The target was a secreted protein from Mycobacterium: MRVSLFLSDAAQADAQSGKVHALGLGWRQCQTPTPPFALVLFLDIDWDETNKQHQLKCQLLTADGDPVVVPGPHGPQRILFEAAAEAGRAPGAIHGTSVRMPLTLNIPAGIPLEPGIYEWRVEVEGYERATAVEAFIVAGGGHPPASCG

The starting minibinder was: QIIEVDSTDTTETLSSDGLPVEVSVGVSADNVKVKVSEDGDWLVIEFKITDDDGNTSTQKLKIRLRLINN

Co-folded model of the target and the binder:
Amino acid sequence: MRVSLFLSDAAQADAQSGKVHALGLGWRQCQTPTPPFALVLFLDIDWDETNKQHQLKCQLLTADGDPVVVPGPHGPQRILFEAAAEAGRAPGAIHGTSVRMPLTLNIPAGIPLEPGIYEWRVEVEGYERATAVEAFIVAGGGHPPASCG
Amino acid sequence: QIIEVDSTDTTETLSSDGLPVEVSVGVSADNVKVKVSEDGDWLVIEFKITDDDGNTSTQKLKIRLRLINN
């Protein structure tokens, strides 16, 4: 089990080819509130892990690894994506090869973050080594940065 | 909402309270049919992959956005 995570300005997975079309891959910095952006996630399921359900979490954290808390209609809230993925082996798959599931999450503008360092973290339940972290900077202070993207 | 799509574009919006995240998922296979449905607050995306001999396999993703009170 392996997972990969990337940030971009926008992304879309192609249902049939398994490719991801991404604009602005390498996204590392933004202003606040956040602009529109996308998470690109690849889940690589090994041969012996096929035909089983796998649970994933993807969440926004501070640099210290604490959940980011944002204002919401019901008070302070954390942002958590939960997923359950299951893959069969494609017809004609070579024995022992892995299956790749691409996933994109296009997040709308408007997350109010204080200036600082943040990360998106993906974890797969039961697979301690199947983790991915993608850090980014929210600009601030007395020296405004270039726009993120 | 239950829709069936036969396209390269599987973009769907997650159910949320004020944060409309768009998700898309893919497979690497020929002859793919996609079914999109809802199971409570879960978005469910199923792929059915069929070869020329009629053999099938499936791939399934359930995904949701949780805005959890702290």

All structures and binding effects here were computed rather than measured, so they may be mistaken.

## Variant 1: S24L

S24L, in the binder's second strand, ranked lower than the starting design. The serine had hydrogen-bonded to the backbone of target A13 and paired its own backbone with target T104. Leucine gave up both bonds to rest against target Q12, and nearby binder V27 lost its backbone pairing too. A small polar residue probably suited this spot better.

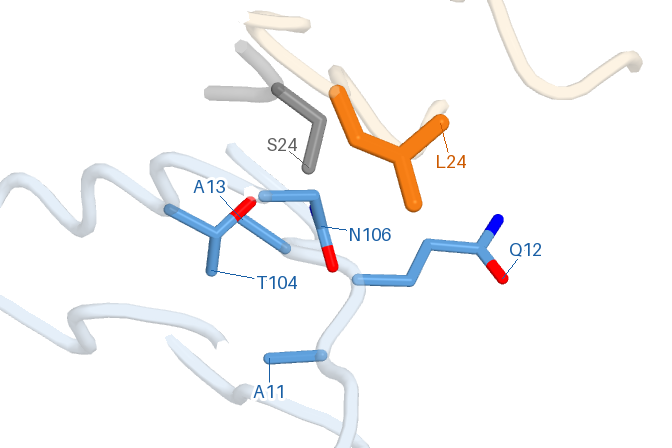
S24L near target Q12, A13 and T104, with the old side chain gray, the new one orange and target residues blue. Here and below, any dashes link polar atoms that lie close in one sampled model; only those that persist from model to model count as bonds in the text.

## Variant 2: I68L/N69L

At the end of the fifth strand, I68L/N69L was predicted to be neutral. Binder position 68 stayed paired with target R78 but lost contact with target L80, while the leucine at 69 settled against target H74 and G75. Loss and gain may have cancelled, and neither substitution was kept.

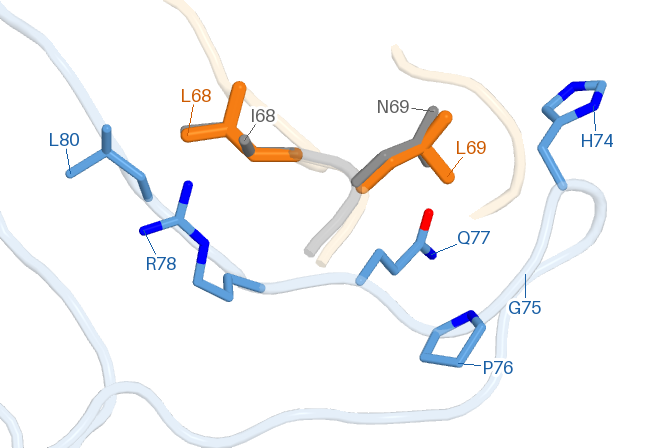
I68L/N69L beside target H74, G75, R78 and L80.

## Variant 3: P20D

P20D, in the second strand, came out ahead in the prediction and became the template, the design on which further substitutions were made. Proline had leaned on target P108, whereas aspartate only grazed target N106 and P108. Nearby, binder D17 gained a hydrogen bond to target Q77. Removing the rigid proline may have let that loop adjust, since the aspartate's own contacts explained little.

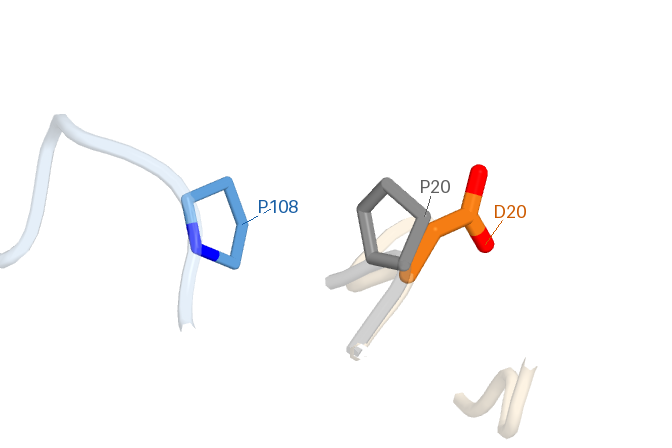
P20D next to target P108.

## Variant 4: V21I/S57E

V21I/S57E ranked worse than the template and was dropped. In the second strand, isoleucine touched the same target residues as valine: F81, L105 and I107. In the fifth, glutamate lay against target G88, R89 and P91, which serine had hardly reached. Crowding in the hydrophobic patch or partial burial of a charge could have been responsible, but the contacts did not settle it.

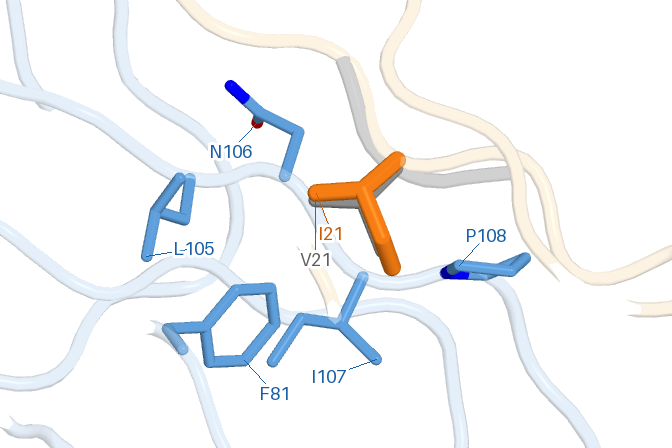
V21I among target F81, L105 and I107.

## Variant 5: N69L

Tried alone, N69L ranked level with the template. Near the binder's C terminus, it traded a hydrogen bond to target Q77 for packing against target H74 and G75. That was apparently an even exchange, and the asparagine stayed.

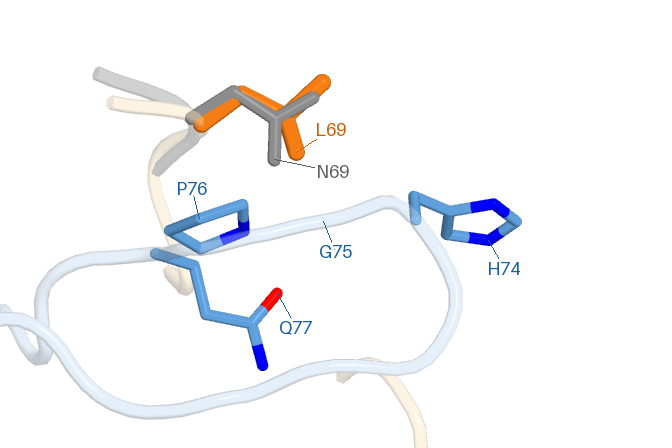
N69L alongside target H74, G75, P76 and Q77.

## Variant 6: I3H/E22D

I3H/E22D was expected to leave affinity unchanged. Binder position 3, in a loop, had no lasting contact with the target as either residue. Position 22, in the second strand, held target N106 through the backbone, a bond that the shorter acid also made.

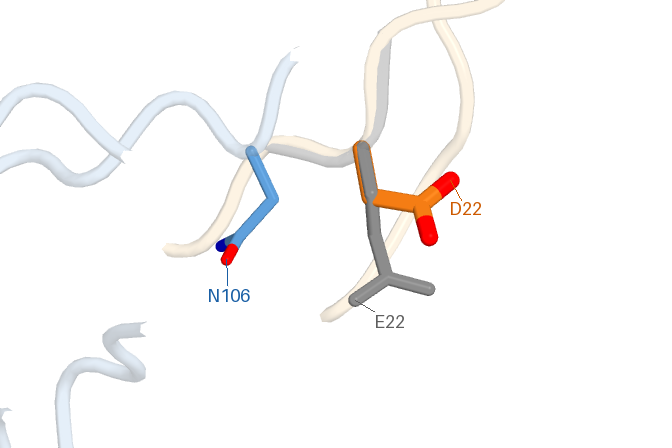
E22D opposite target N106.

## Variant 7: D17S/R64Q

D17S/R64Q came out even in the prediction. The loop serine still touched target P73, though without the aspartate's hydrogen bond to target Q77. In the fifth strand, glutamine replaced the salt bridge to target E82 with a hydrogen bond and preserved the backbone pairing. Neither binder charge therefore seemed essential.

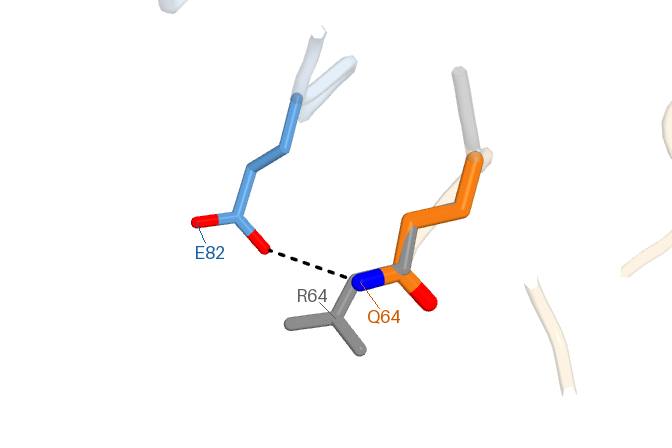
R64Q facing target E82.

## Variant 8: V25A/K60F

The prediction for V25A/K60F was also neutral. Binder position 25, in the second strand, only skimmed the target before and after. In the fifth strand, phenylalanine kept the backbone bond to target E86 and added packing against target Q53 and E86. Meanwhile, binder G26 lost its bond to target P102, perhaps offsetting that gain.

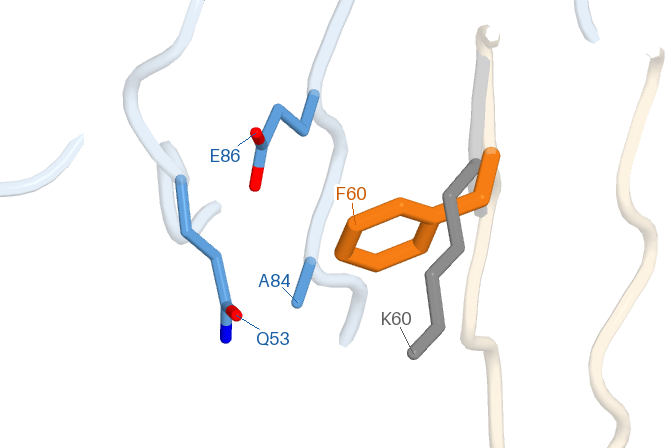
K60F near target Q53, A84 and E86.

## Variant 9: A29L/R66Y

A29L/R66Y was predicted to be strongly deleterious. The loop alanine had made a backbone bond with target Q16, but leucine met target A90 instead, suggesting a displaced loop. In the fifth strand, tyrosine remained paired with target L80 but could not form arginine's salt bridge to target E82. Binder I68 also lost its hold on target L80. Either substitution could have caused the drop.

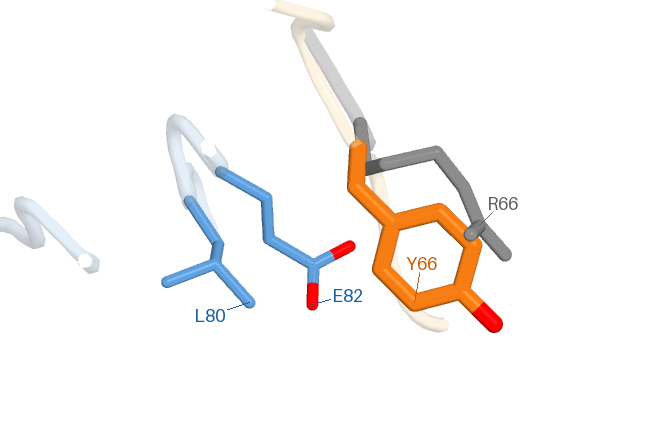
R66Y with target L80 and E82.

## Variant 10: R64S/L67T

Two fifth-strand substitutions, R64S/L67T, left the ranking about where it was. Serine retained only the backbone bond to target E82. Threonine lost contact with target I79 and took over the pairing with target R78 from binder I68. Binder L19 now reached target I79, which may have compensated for the missing leucine.

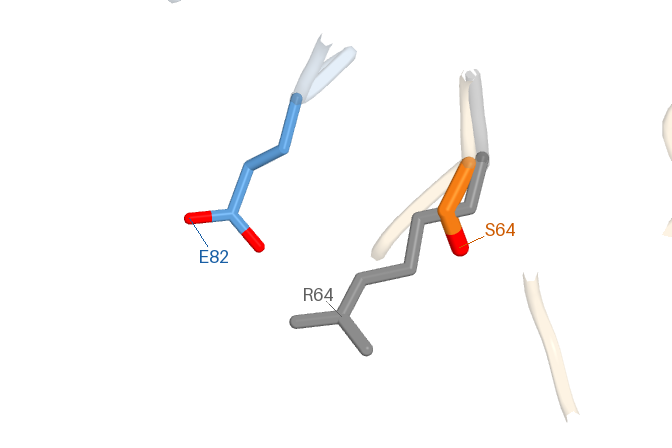
R64S across from target E82.

## Variant 11: L67I

L67I came out behind in the prediction. Leucine had covered target Q77 and I79, but isoleucine, which branches closer to the backbone, reached only Q77. Binder D17 and N69 both lost their hydrogen bonds to that glutamine as well. Unlike in the threonine variant, no other residue picked up target I79, a plausible reason for the different outcome.

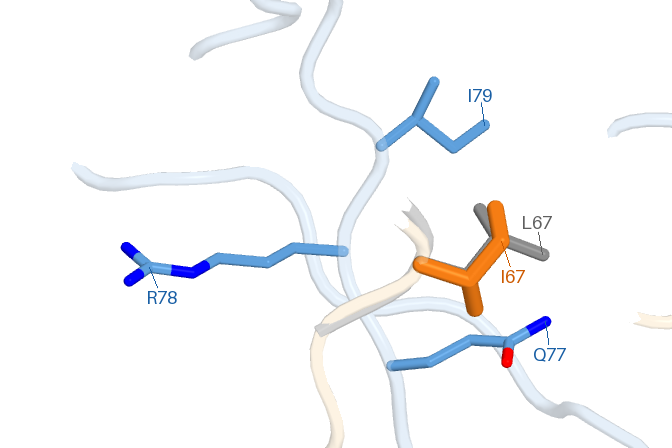
L67I beside target Q77, R78 and I79.

## Variant 12: Q59R/L67F

Q59R/L67F, again in the fifth strand, was expected to reduce affinity. Arginine kept the contact with target A87, extended to target V99 and M101, and hydrogen-bonded to the backbone of target G88. Phenylalanine still covered target Q77 and I79, although binder D17 lost its bond to Q77. The added bulk may have fitted poorly, but the contacts gave no clear explanation.

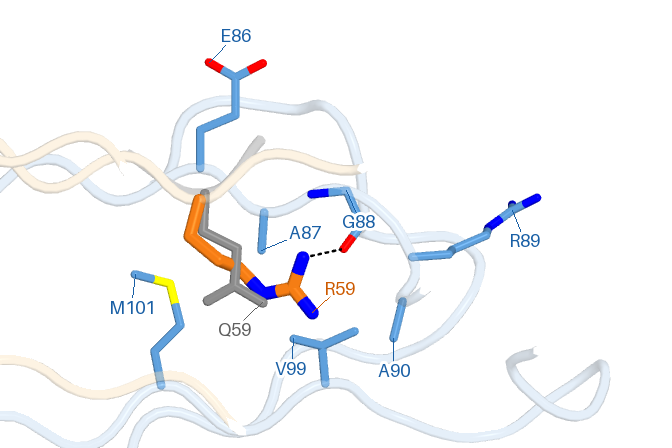
Q59R near target A87, G88, V99 and M101.

## Variant 13: N69T

N69T ranked about the same as the template. Threonine gave up the hydrogen bond to target Q77 and merely brushed that part of the surface. As with leucine earlier, the result suggested that this binder side chain contributed little.

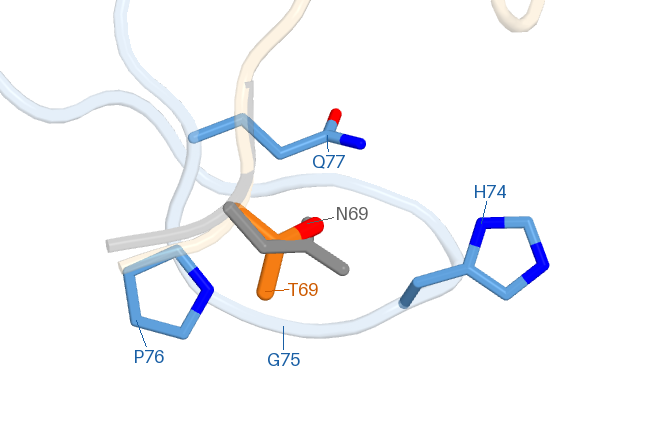
N69T alongside target H74, P76 and Q77.

## Variant 14: V21L/S24N

V21L/S24N, both in the second strand, ranked far lower. Leucine held on to target F81 and I107 but lost target L105, and binder L14 came away from target F81. Asparagine maintained bonds to target A13 and T104 while pressing against target Q12 and A13. The two effects could not be separated, but larger residues at these positions had also accompanied earlier setbacks, hinting at limited room.

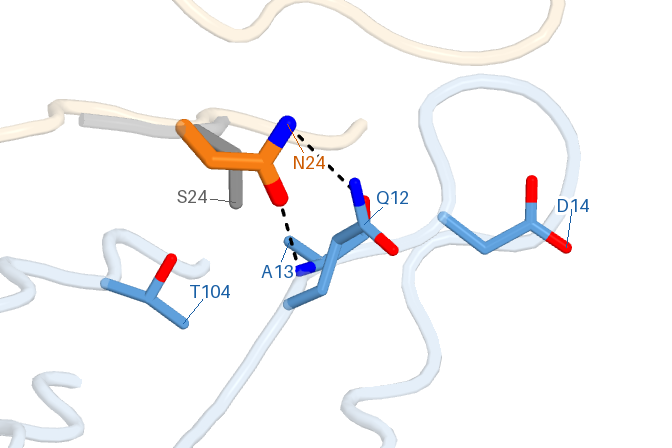
S24N among target Q12, A13, D14 and T104.

## Variant 15: D6I/T58Q

D6I/T58Q made no appreciable difference to the prediction. Binder position 6 sat in a loop with no stable target contact either way. Position 58, in the fifth strand, bonded to target G88 through its backbone, and glutamine did so just as threonine had.

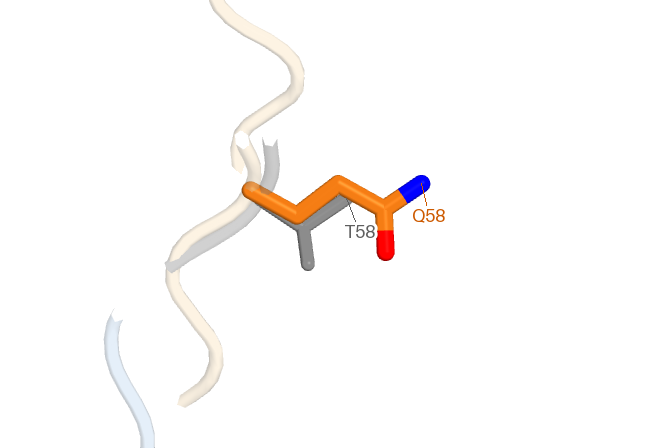
T58Q, with no target residue close enough to be drawn.

## Variant 16: W42L/N55T

W42L/N55T was predicted to be neutral, so the template still carried only P20D. Replacing the fourth-strand tryptophan removed its contact with target E82, while position 55 in the fifth strand stayed at the fringe of target P91. The large aromatic ring appeared dispensable.

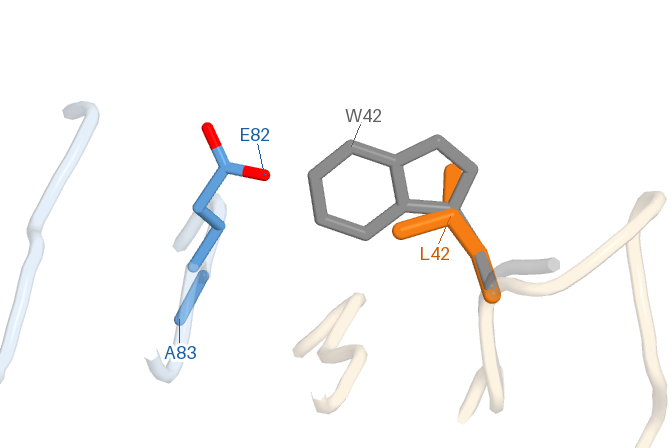
W42L near target E82 and A83.

## Variant 17: T56S/Q59N

T56S/Q59N ranked higher, and both fifth-strand substitutions entered the template. Serine made only glancing contact with target P91. Asparagine stayed against target A87 and added a hydrogen bond to the backbone of target G88, which binder S57 now also touched. Arginine had made that bond in a lower-ranking variant, so the bond alone was no guarantee. A compact residue may have fitted better, though neither substitution was tested alone.

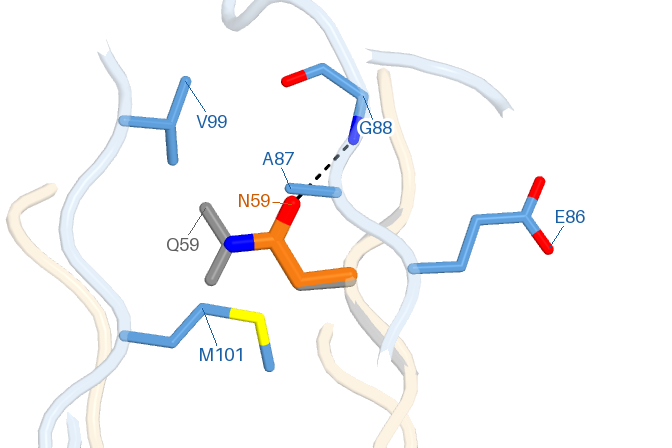
Q59N beside target E86, A87 and G88.

## Variant 18: D9S/G26V

D9S/G26V was expected to enhance affinity and was carried forward. In the first strand, serine exchanged the aspartate's hydrogen bond to target Q12 for contact with target A15. In the second, glycine had offered a backbone bond to target P102, whereas valine nestled among target A13, G18, K19 and P102. Backbone bonds from binder positions 26, 27 and 29 disappeared. The new packing may have outweighed them, although the serine could also have contributed.

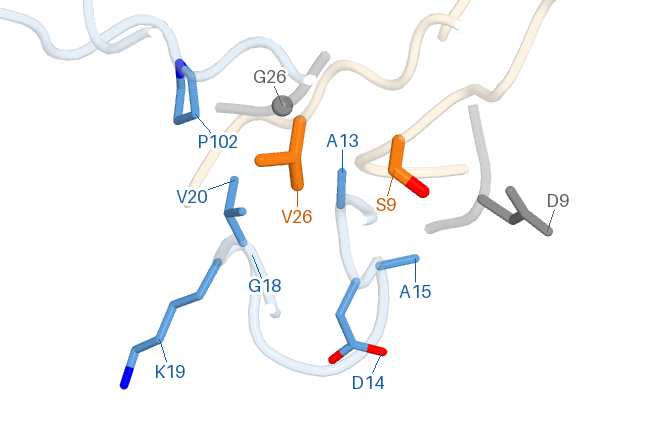
D9S/G26V with target A13, A15, G18, K19 and P102.

## Variant 19: T8P/S9H

In the first strand, T8P/S9H ranked level with the new template and was not adopted. Proline replaced threonine's hydrogen bond to the backbone of target A15 with simple packing, and histidine touched that alanine as serine had. This edge of the interface seemed tolerant of quite different side chains.

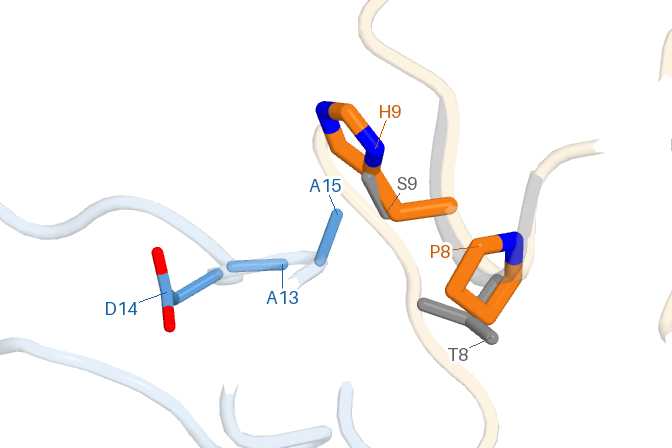
T8P/S9H next to target A13, D14 and A15.

## The resulting design

The best design combined D9S/P20D/G26V/T56S/Q59N and ranked far higher than the start: QIIEVDSTSTTETLSSDGLDVEVSVVVSADNVKVKVSEDGDWLVIEFKITDDDGNSSTNKLKIRLRLINN

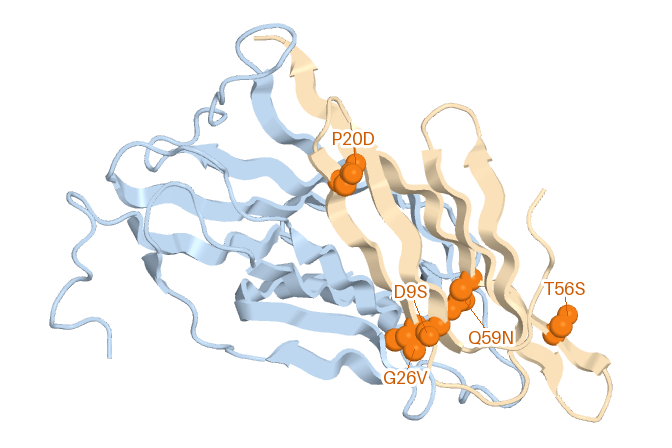
The whole final complex, with the target pale blue, the binder pale orange and side chains that differ from the start as orange spheres.

So what did this target want? The predictions favored a binder that paired backbones along two target strands. The binder's second strand met target T104 and N106, and its fifth ran from target G88 to R78. Binder positions 22, 58, 60 and 64 accepted other side chains while that pairing held.

Hydrophobic side chains supplied much of the packing: binder L14, V21, V23, I63, L65 and L67 covered target I79, F81, A83, L103, L105 and I107. Shape appeared to matter, with valine favored at 21 and leucine over isoleucine at 67. Elsewhere on the binder, the predictions favored a small hydrogen-bonding serine at 24 and aspartate over proline at 20. They also favored two pairs: a space-filling valine at 26 with serine at 9, and a compact, polar asparagine at 59 with serine at 56.

The clearest substitutions to avoid were S24L and L67I. The predictions also disfavored V21I/S57E and Q59R/L67F, and especially A29L/R66Y and V21L/S24N, although the cost could not be assigned within any pair. Extra contacts alone did not reliably lift a design, and the favored changes used modest side chains that left the pairing along both main strands largely intact.